Swapping side chains on a nanobody against an ArsR-family regulator

The target was a bacterial DNA-binding transcriptional regulator of the ArsR family, possibly a single domain of it: MDDALRAVADPTRRAIMELVRDGERSAGELARNFPGISRPAVSQHLRVLADAGLVDVRRDGNRRLYALRPEGLDDAAGFIERMWSAQLRRLKEAVENE

The starting nanobody, numbered sequentially along the chain like the target, was: QVQLVESGGGLVQAGGSLRLSCAASGYTDNLLAMGWFRQAPGKEREGVAAMFLASGITLYADSVKGRFTISRDKGKNTVYLQMDSLKPEDTATYYCAAAERSRDENLWTHWGQGTQVTVSS

Modelled complex:
């Protein structure tokens, strides 16, 4: 949980997670498409995300493809759900019944 | 189909400020991000700033960080680029662009016409 929370505190790493949520991308694709994601920095960000269990890596020939691993946030999501589930349920019911 | 309409370019002295705007219209439901790119004569187009529309996450090129700010109107697909402390090296044609959710390697499929920014010494 601490590794995942530290990993997502960086806004660049959150942007990378959005970019790999719906499909696999290489480090080159990430660096090429968005400002503030340089080639040296993107490799470090991806290593941090992979070490935290937030992305999976698959080898495709001479390149690596990264995809979001949603299970990596399960501990944090489980904690939030346990702490706030009654409040979230009451809020959801109020919105839906209006 | 998405249309991008940009404005706000011009001539300014070094140290000055300009604000660019870009309004997106048409079929905007699939847009992931909007952003600004620039191209100086004889150079490759480079990304300047981008904003993810759902999350509000912003990204900046190192050369403009701390000087430029991307923002948007809530509930609208209009983004702005506030450019402060302008330098002659910021002189370029600035393009608004929009990225769609896509599996393609190049996400930036919609582009404005470009607006010239010239910063004199």
């Amino acid at each position: 949980m601490d590794d995942a929370l530290r990993a997502v505190a960086d806004p660049t790493r959150r942007a990378i997670m959005e970019l790999v949520r719906d499909g696999e991308r290489s480090a080159g694709e990430l660096a090429r498409n968005f400002p503030g994601i340089s080639r040296p920095a993107v490799s470090q960000h991806l290593r941090v995300l992979a070490d935290a269990g937030l992305v999976d890596v698959r080898r495709d020939g001479n390149r690596r493809l990264y995809a979001l691993r949603p299970e990596g946030l399960d501990d944090a999501a489980g904690f939030i759900e346990r702490m706030w589930s009654a409040q979230l349920r009451r809020l959801k019911e109020a919105v839906e019944n209006e | 189909q998405v249309q991008l309409v940009e404005s706000g370019g011009g001539l300014v002295q070094a140290g000055g400020s300009l604000r660019l705007s870009c309004a997106a219209s048409g079929y905007t439901d699939n847009l992931l991000a909007m952003g600004w790119f620039r191209q100086a004569p004889g150079k490759e187009r480079e990304g300047v700033a981008a904003m993810f529309l759902a999350s509000g996450i912003t990204l900046y090129a190192d050369s403009v960080k701390g000087r430029f700010t991307i923002s948007r109107d809530k509930g609208k697909n209009t983004v702005y680029l506030q450019m402060d402390s302008l330098k002659p090296e910021d002189t370029a044609t600035y393009y608004c662009a929009a990225a769609e959710r896509s599996r393609d390697e190049n996400l930036w499929t919609h582009w404005g016409q470009g607006t010239q920014v010239t910063v004199s010494s």

All structures and binding effects here came from calculation rather than experiment.

Taken as a pair, L32Q/N106L appeared to favor predicted binding. In the binder's CDR1, L32 had only grazed target E18 and L19, whereas Q32 hydrogen-bonded to the E18 backbone. In CDR3, N106 had scarcely reached target N33, but L106 lay against L19, R25, E29, N33 and F34 and made a backbone hydrogen bond to E29. Leucine plausibly suited this site because even charged residues offer nonpolar stems to pack against. Binder R103 lost a hydrogen bond to target D22, and binder E105 no longer sat against the like-charged target E29. Both swaps entered the baseline.

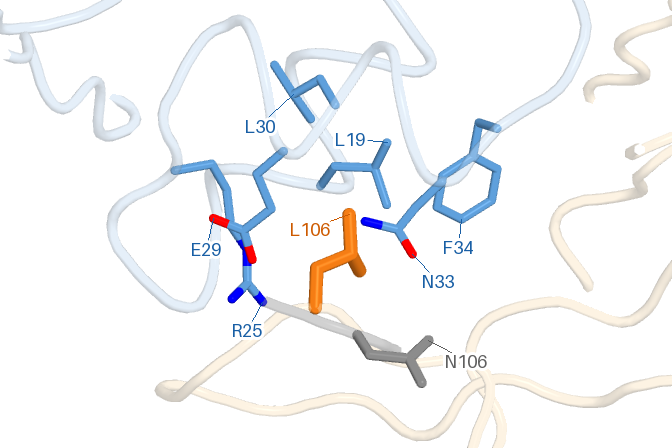
N106L among target L19, R25, E29, L30, N33 and F34, with the old side chain gray, the new one orange and the target's residues blue. Only one of the repeated predictions is pictured each time, with dashes for its possible hydrogen bonds; the text goes by what most predictions agree on, which may be fewer bonds.

F52Y/R103K probably impaired binding severely, and the baseline stayed. The variant had no reliable bound structure, so only the old contacts could be read. In CDR2, F52 had rested on target A15, E18, L19 and F34, a largely nonpolar patch where a tyrosine hydroxyl might have lacked room or a partner. CDR3's R103 had only brushed the target, making position 52 the likelier culprit.

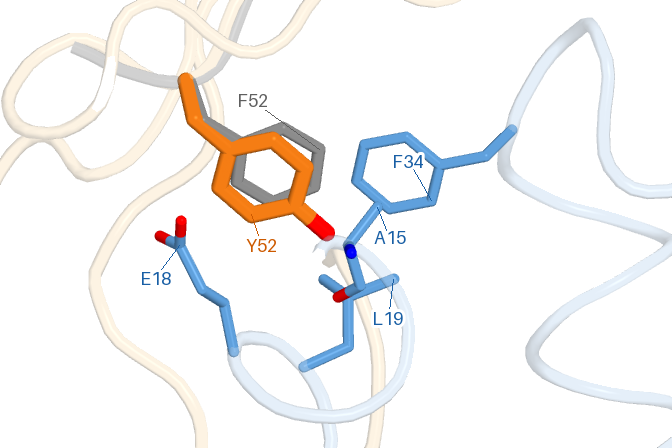
F52Y beside target A15, E18, L19 and F34.

A50P/I57L rendered the binder far less potent in the prediction, with no trustworthy complex, and was dropped. Both positions lay in CDR2, where A50 had touched target F34 and P35, and I57 had touched R14 and A15. Proline removes a backbone hydrogen-bond donor and could have distorted the strand, while leucine branches differently from isoleucine and could have fitted the target helix less well.

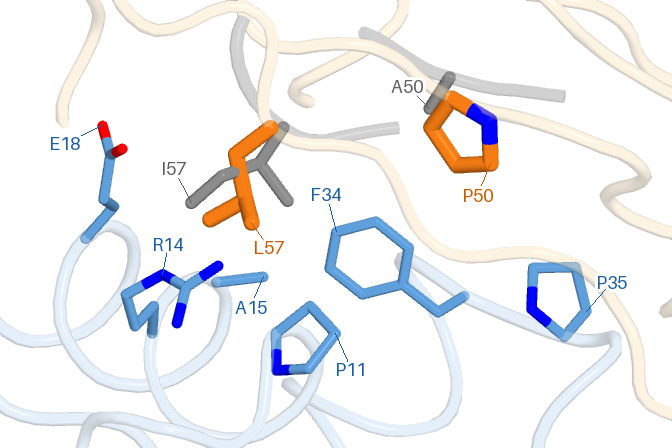
A50P/I57L with target P11, R14, A15, E18, F34 and P35.

The L106A/W108R mutation badly compromised predicted affinity and was not kept. No credible binding mode emerged. Alanine gave up most of the side chain that had spanned the target from L19 to F34. Nearby in CDR3, W108 had packed on target F34 while hydrogen-bonding to the N33 backbone, a double role that a flexible, charged arginine would probably struggle to fill.

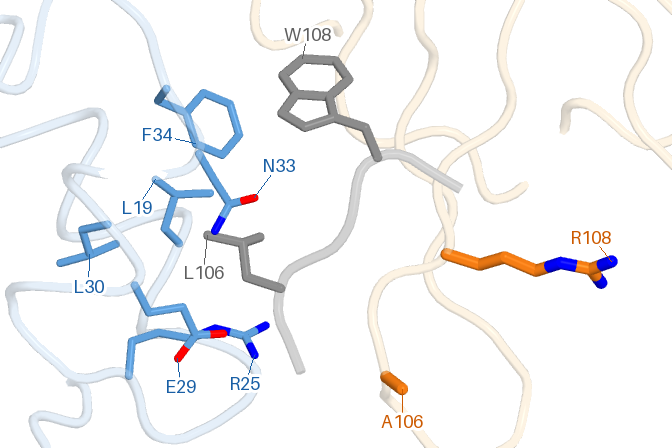
L106A/W108R near target L19, R25, E29, L30, N33 and F34.

What Q32E/I57V did to computed binding, relative to the baseline, was reduce it sharply. It could not be placed with confidence and was discarded. Binder Q32 had bonded to the backbone of target E18; a glutamate cannot donate such a bond, and it would bring negative charge close to an acidic residue. Valine also shortened the side chain that had reached target R14 and A15.

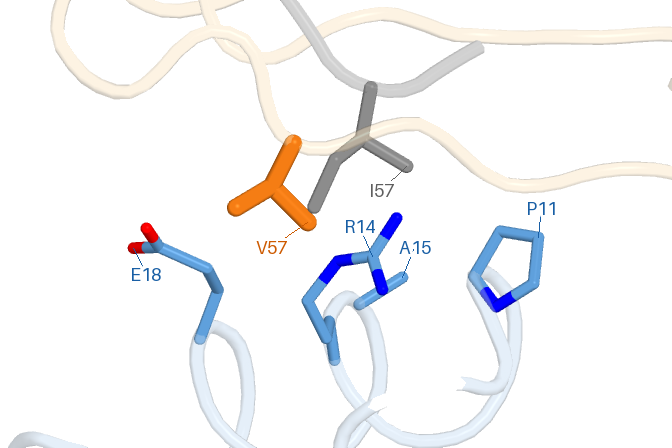
I57V next to target P11, R14, A15 and E18.

Set against the baseline, I57G/L59Y was predicted to bind far more weakly, so the baseline held. Its position on the target was uncertain. Glycine erased the binder side chain facing target R14 and A15, and may have loosened CDR2. In the same loop, L59 had nestled against target A15, F34 and I37, where tyrosine would add both bulk and a hydroxyl. The pair could not show which swap mattered more.

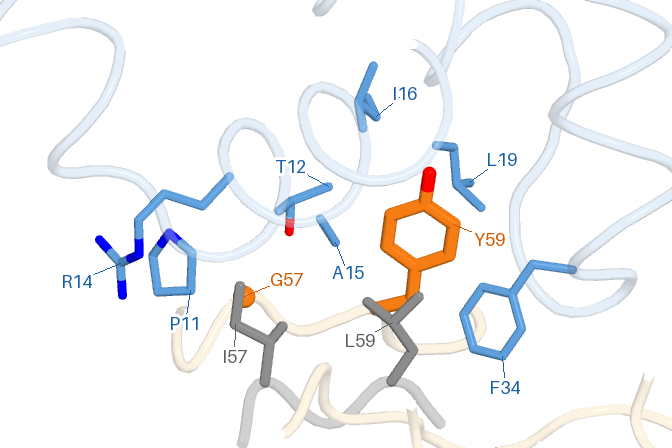
I57G/L59Y around target P11, T12, R14, A15, I16, L19 and F34.

Taken together, L59T/L106N appeared to disfavor binding strongly in the model, which found no dependable complex. Each swap replaced a leucine with something more polar, one facing target A15, F34 and I37 and the other facing L19, R25 and their neighbors. Restoring N106 probably undid the packing gained in the first step. Neither was carried forward.

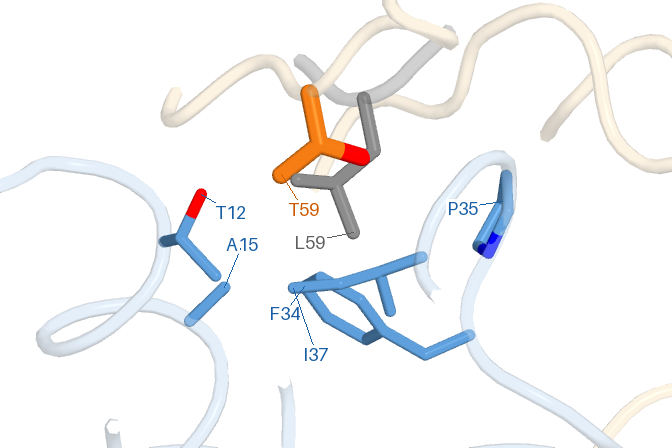
L59T near target T12, A15, F34, P35 and I37.

D104L/L106Q probably weakened binding greatly and was set aside. This variant did yield a bound structure. In CDR3, L104 kept the backbone hydrogen bond that D104 had made to target R25, but Q106 made no lasting contact at all. Binder L107 picked up packing on target R25 and N33, apparently too little to compensate. The lost contacts suggested that position 106 needed a nonpolar side chain to stay seated.

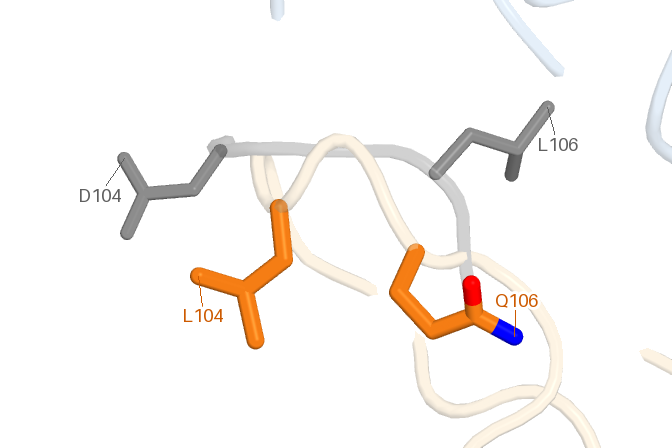
D104L/L106Q, with no target residue near enough to be drawn.

A99Q/D104Y rendered the binder more potent, by prediction, and became the baseline. At the start of CDR3, A99 had made no stable contact, while the longer Q99 reached target F34. Y104 preserved the backbone bond to target R25, so the contacts did not reveal what its ring contributed. Meanwhile, binder Q32 lost its bond to target E18, and binder L59 and L106 slipped off target A15 and F34, respectively. The gain could not be assigned to either swap alone.

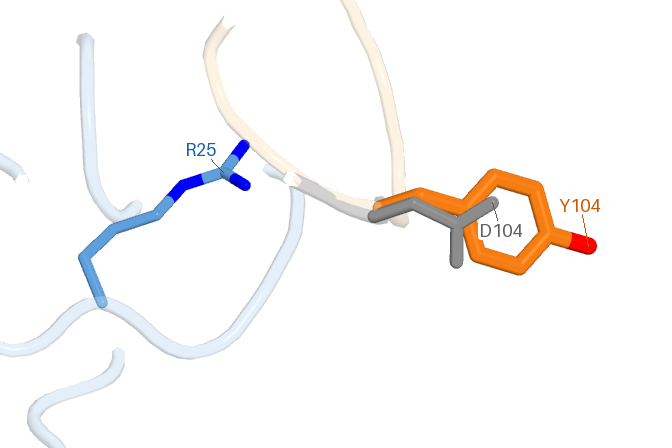
D104Y beside target R25.

The F52I/L106H mutation cut predicted affinity steeply, leaving no convincing complex, and was not adopted. Isoleucine branches close to the backbone and may have fitted poorly where the F52 ring had covered target A15, E18, L19 and F34. Histidine put a polar ring where L106 had packed on target L19, R25 and E29, in keeping with the earlier setbacks when that leucine was replaced.

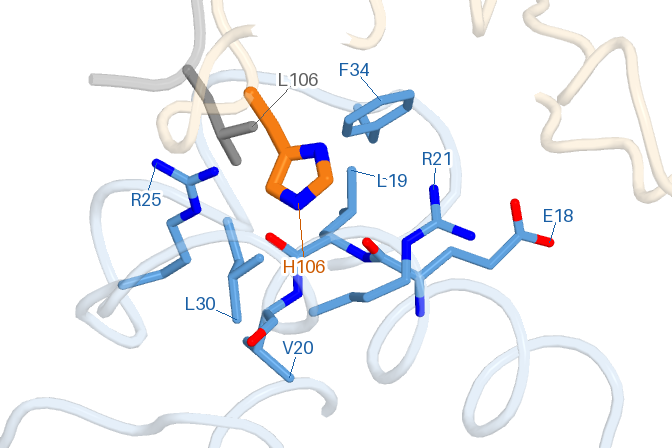
L106H among target E18, L19, V20, R21, R25, L30 and F34.

The effect of F52Y/R103N on modelled binding was a large reduction, and the baseline remained. Again no reliable structure was found. Binder R103 had been only loosely near target D22, G23 and R25, whereas F52 had sat firmly on the A15, E18, L19 and F34 patch. Tyrosine at 52 had now fared badly twice, which strengthened the case against its hydroxyl, although R103 had been lost both times too.

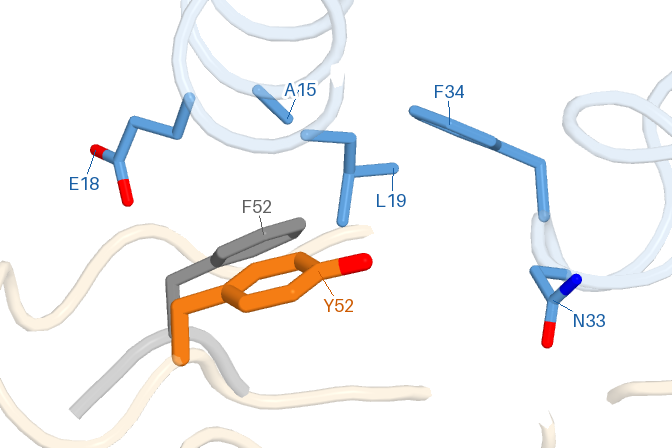
F52Y against target A15, E18, L19, N33 and F34.

Compared with the baseline, F52L/L59F was expected to bind far more tightly, and it took over as the baseline. The pair moved an aromatic ring from one CDR2 position to another. L52 still met target A15, E18 and F34, though no longer L19. Where L59 had touched target F34 and I37, F59 covered A15, F34 and P35. Binder A50 lost target P35, and binder L106 lost L19. Since the gain came despite those losses, a better overall fit around target A15 and F34 seemed the likeliest explanation.

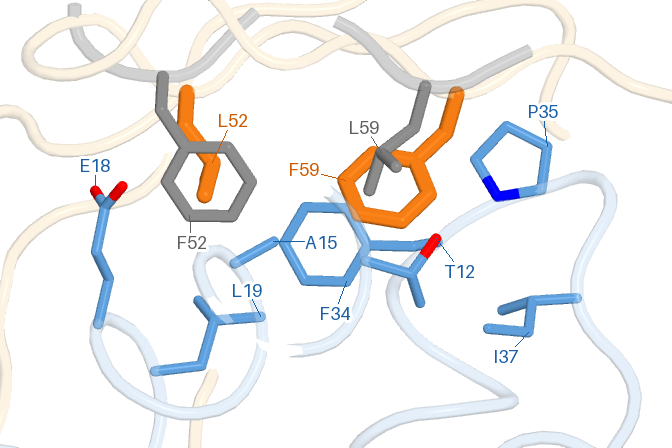
F52L/L59F with target T12, A15, E18, L19, F34, P35 and I37.

In combination, F59W/S102D appeared highly unfavorable for predicted binding and was rejected. The variant lacked a well-defined binding mode. Tryptophan may have been too large for the space F59 had filled beside target A15, F34 and P35. In CDR3, S102 had bonded to target R25 through the backbone, which aspartate could also have done, but its charge may have been unwelcome near the target's acidic residues.

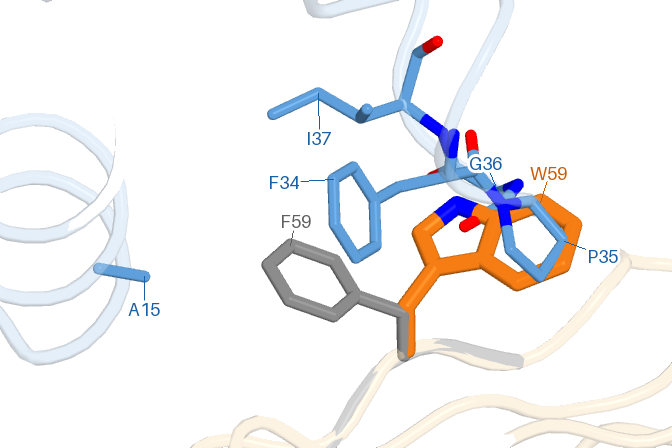
F59W near target A15, F34, P35, G36 and I37.

L52F/Y104G probably impaired binding substantially, so L52 and Y104 stayed. The restored F52 packed on target A15, L19 and F34, trading E18 for L19, and G104 retained the backbone bond to target R25. Binder A50, F59 and L106 even gained contacts with target P35, T12 and L19, respectively. The contacts thus did not explain the decline. Glycine may have made CDR3 too flexible, or rings at both 52 and 59 may have fitted less well than one.

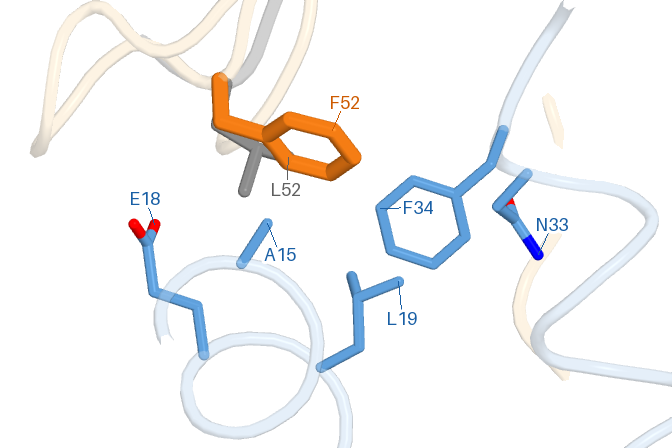
L52F beside target A15, E18, L19, N33 and F34.

A50E/E105M rendered the binder much less potent in the calculation, gave no credible complex and was abandoned. The small A50 had been tucked against target F34, and glutamate would have pushed a larger, charged group into that nonpolar contact. CDR3's E105 had only skimmed target R25 and E29, so position 50 was the more natural suspect.

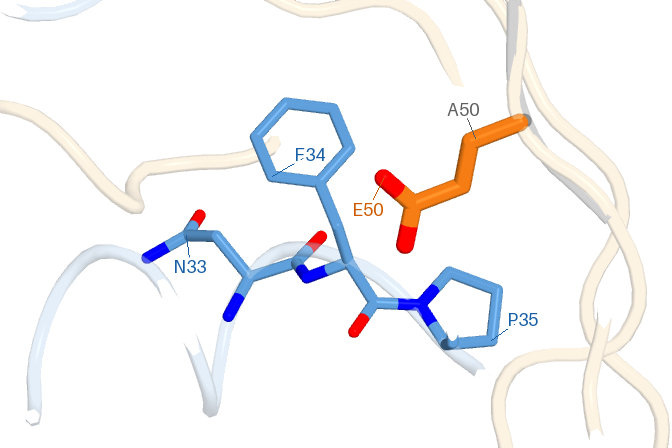
A50E close to target N33, F34 and P35.

The S55K/F59A mutation heavily compromised computed affinity and was also left behind. No dependable structure emerged. In CDR2, S55 had hydrogen-bonded to target E18; lysine offered a complementary charge but may have been too long for that geometry. Alanine removed the ring that had covered target A15, F34 and P35, a loss that could have masked any benefit from the lysine.

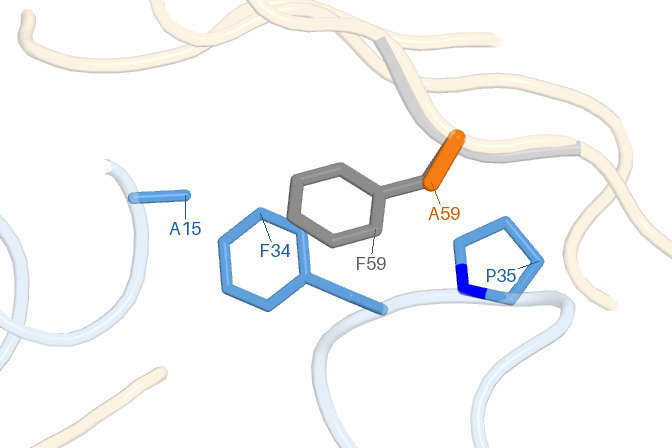
F59A facing target A15, F34 and P35.

What S102A/L107P did to predicted binding was lower it, though less drastically, and the baseline was retained. A102 kept the backbone bond to target R25, and P107, like L107, only grazed target N33. The changes lay elsewhere in CDR3. Binder Q99 and W108 each lost a hydrogen bond to target N33, and Y104 lost its bond to R25, while E105 gained a backbone bond to R25 and L106 reached target L30. Proline may have reshaped the loop, though the swaps were not separated.

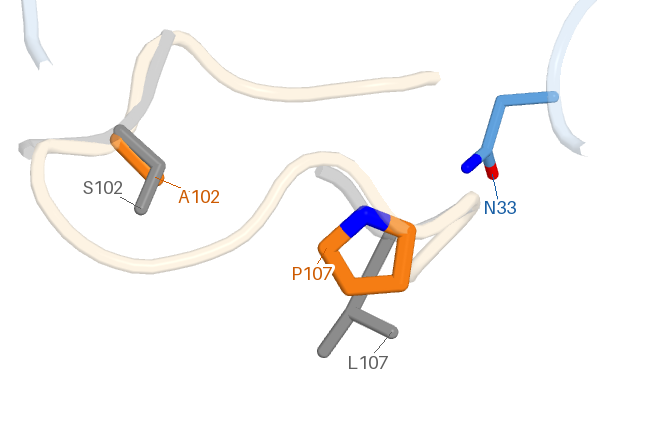
S102A/L107P near target N33.

The best design overall carried L32Q/F52L/L59F/A99Q/D104Y/N106L. It had a confidently modelled interface and was predicted to bind far better than the start. Its sequence was: QVQLVESGGGLVQAGGSLRLSCAASGYTDNLQAMGWFRQAPGKEREGVAAMLLASGITFYADSVKGRFTISRDKGKNTVYLQMDSLKPEDTATYYCAAQERSRYELLWTHWGQGTQVTVSS

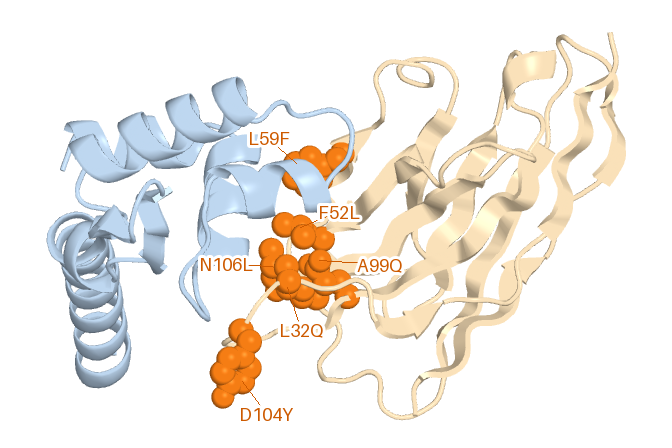
The whole final complex, with the target pale blue, the binder pale orange and the side chains that differ from the start shown as orange spheres.

The predictions favored a binder that surrounded target F34 and the nearby helix face at A15 with well-fitted nonpolar side chains. In CDR2, that meant a small A50, leucine at 52 paired with phenylalanine at 59, and isoleucine at 57 against target P11, R14 and A15. A short polar S55 supplied a hydrogen bond to target E18.

In CDR3, they favored leucine at 106 against target R25, E29 and N33, tryptophan at 108 to pack on F34 and bond to N33, and glutamine at 99 to reach N33 as well. Binder S102 and Y104 held target R25 through backbone bonds, while R101 formed a salt bridge with target D22 despite lying near the like-charged R21. CDR1's Q32 was retained, but its bond to the target did not persist.

The swaps to avoid, by these predictions, were small or polar residues at 106, tyrosine at 52, tiny, polar or oversized residues at 59, any tested replacement of I57, charge at 50 or 108, and proline or glycine at the positions tried. Because every swap came with a partner, these were leanings drawn from pairs, best supported at positions where several variants agreed.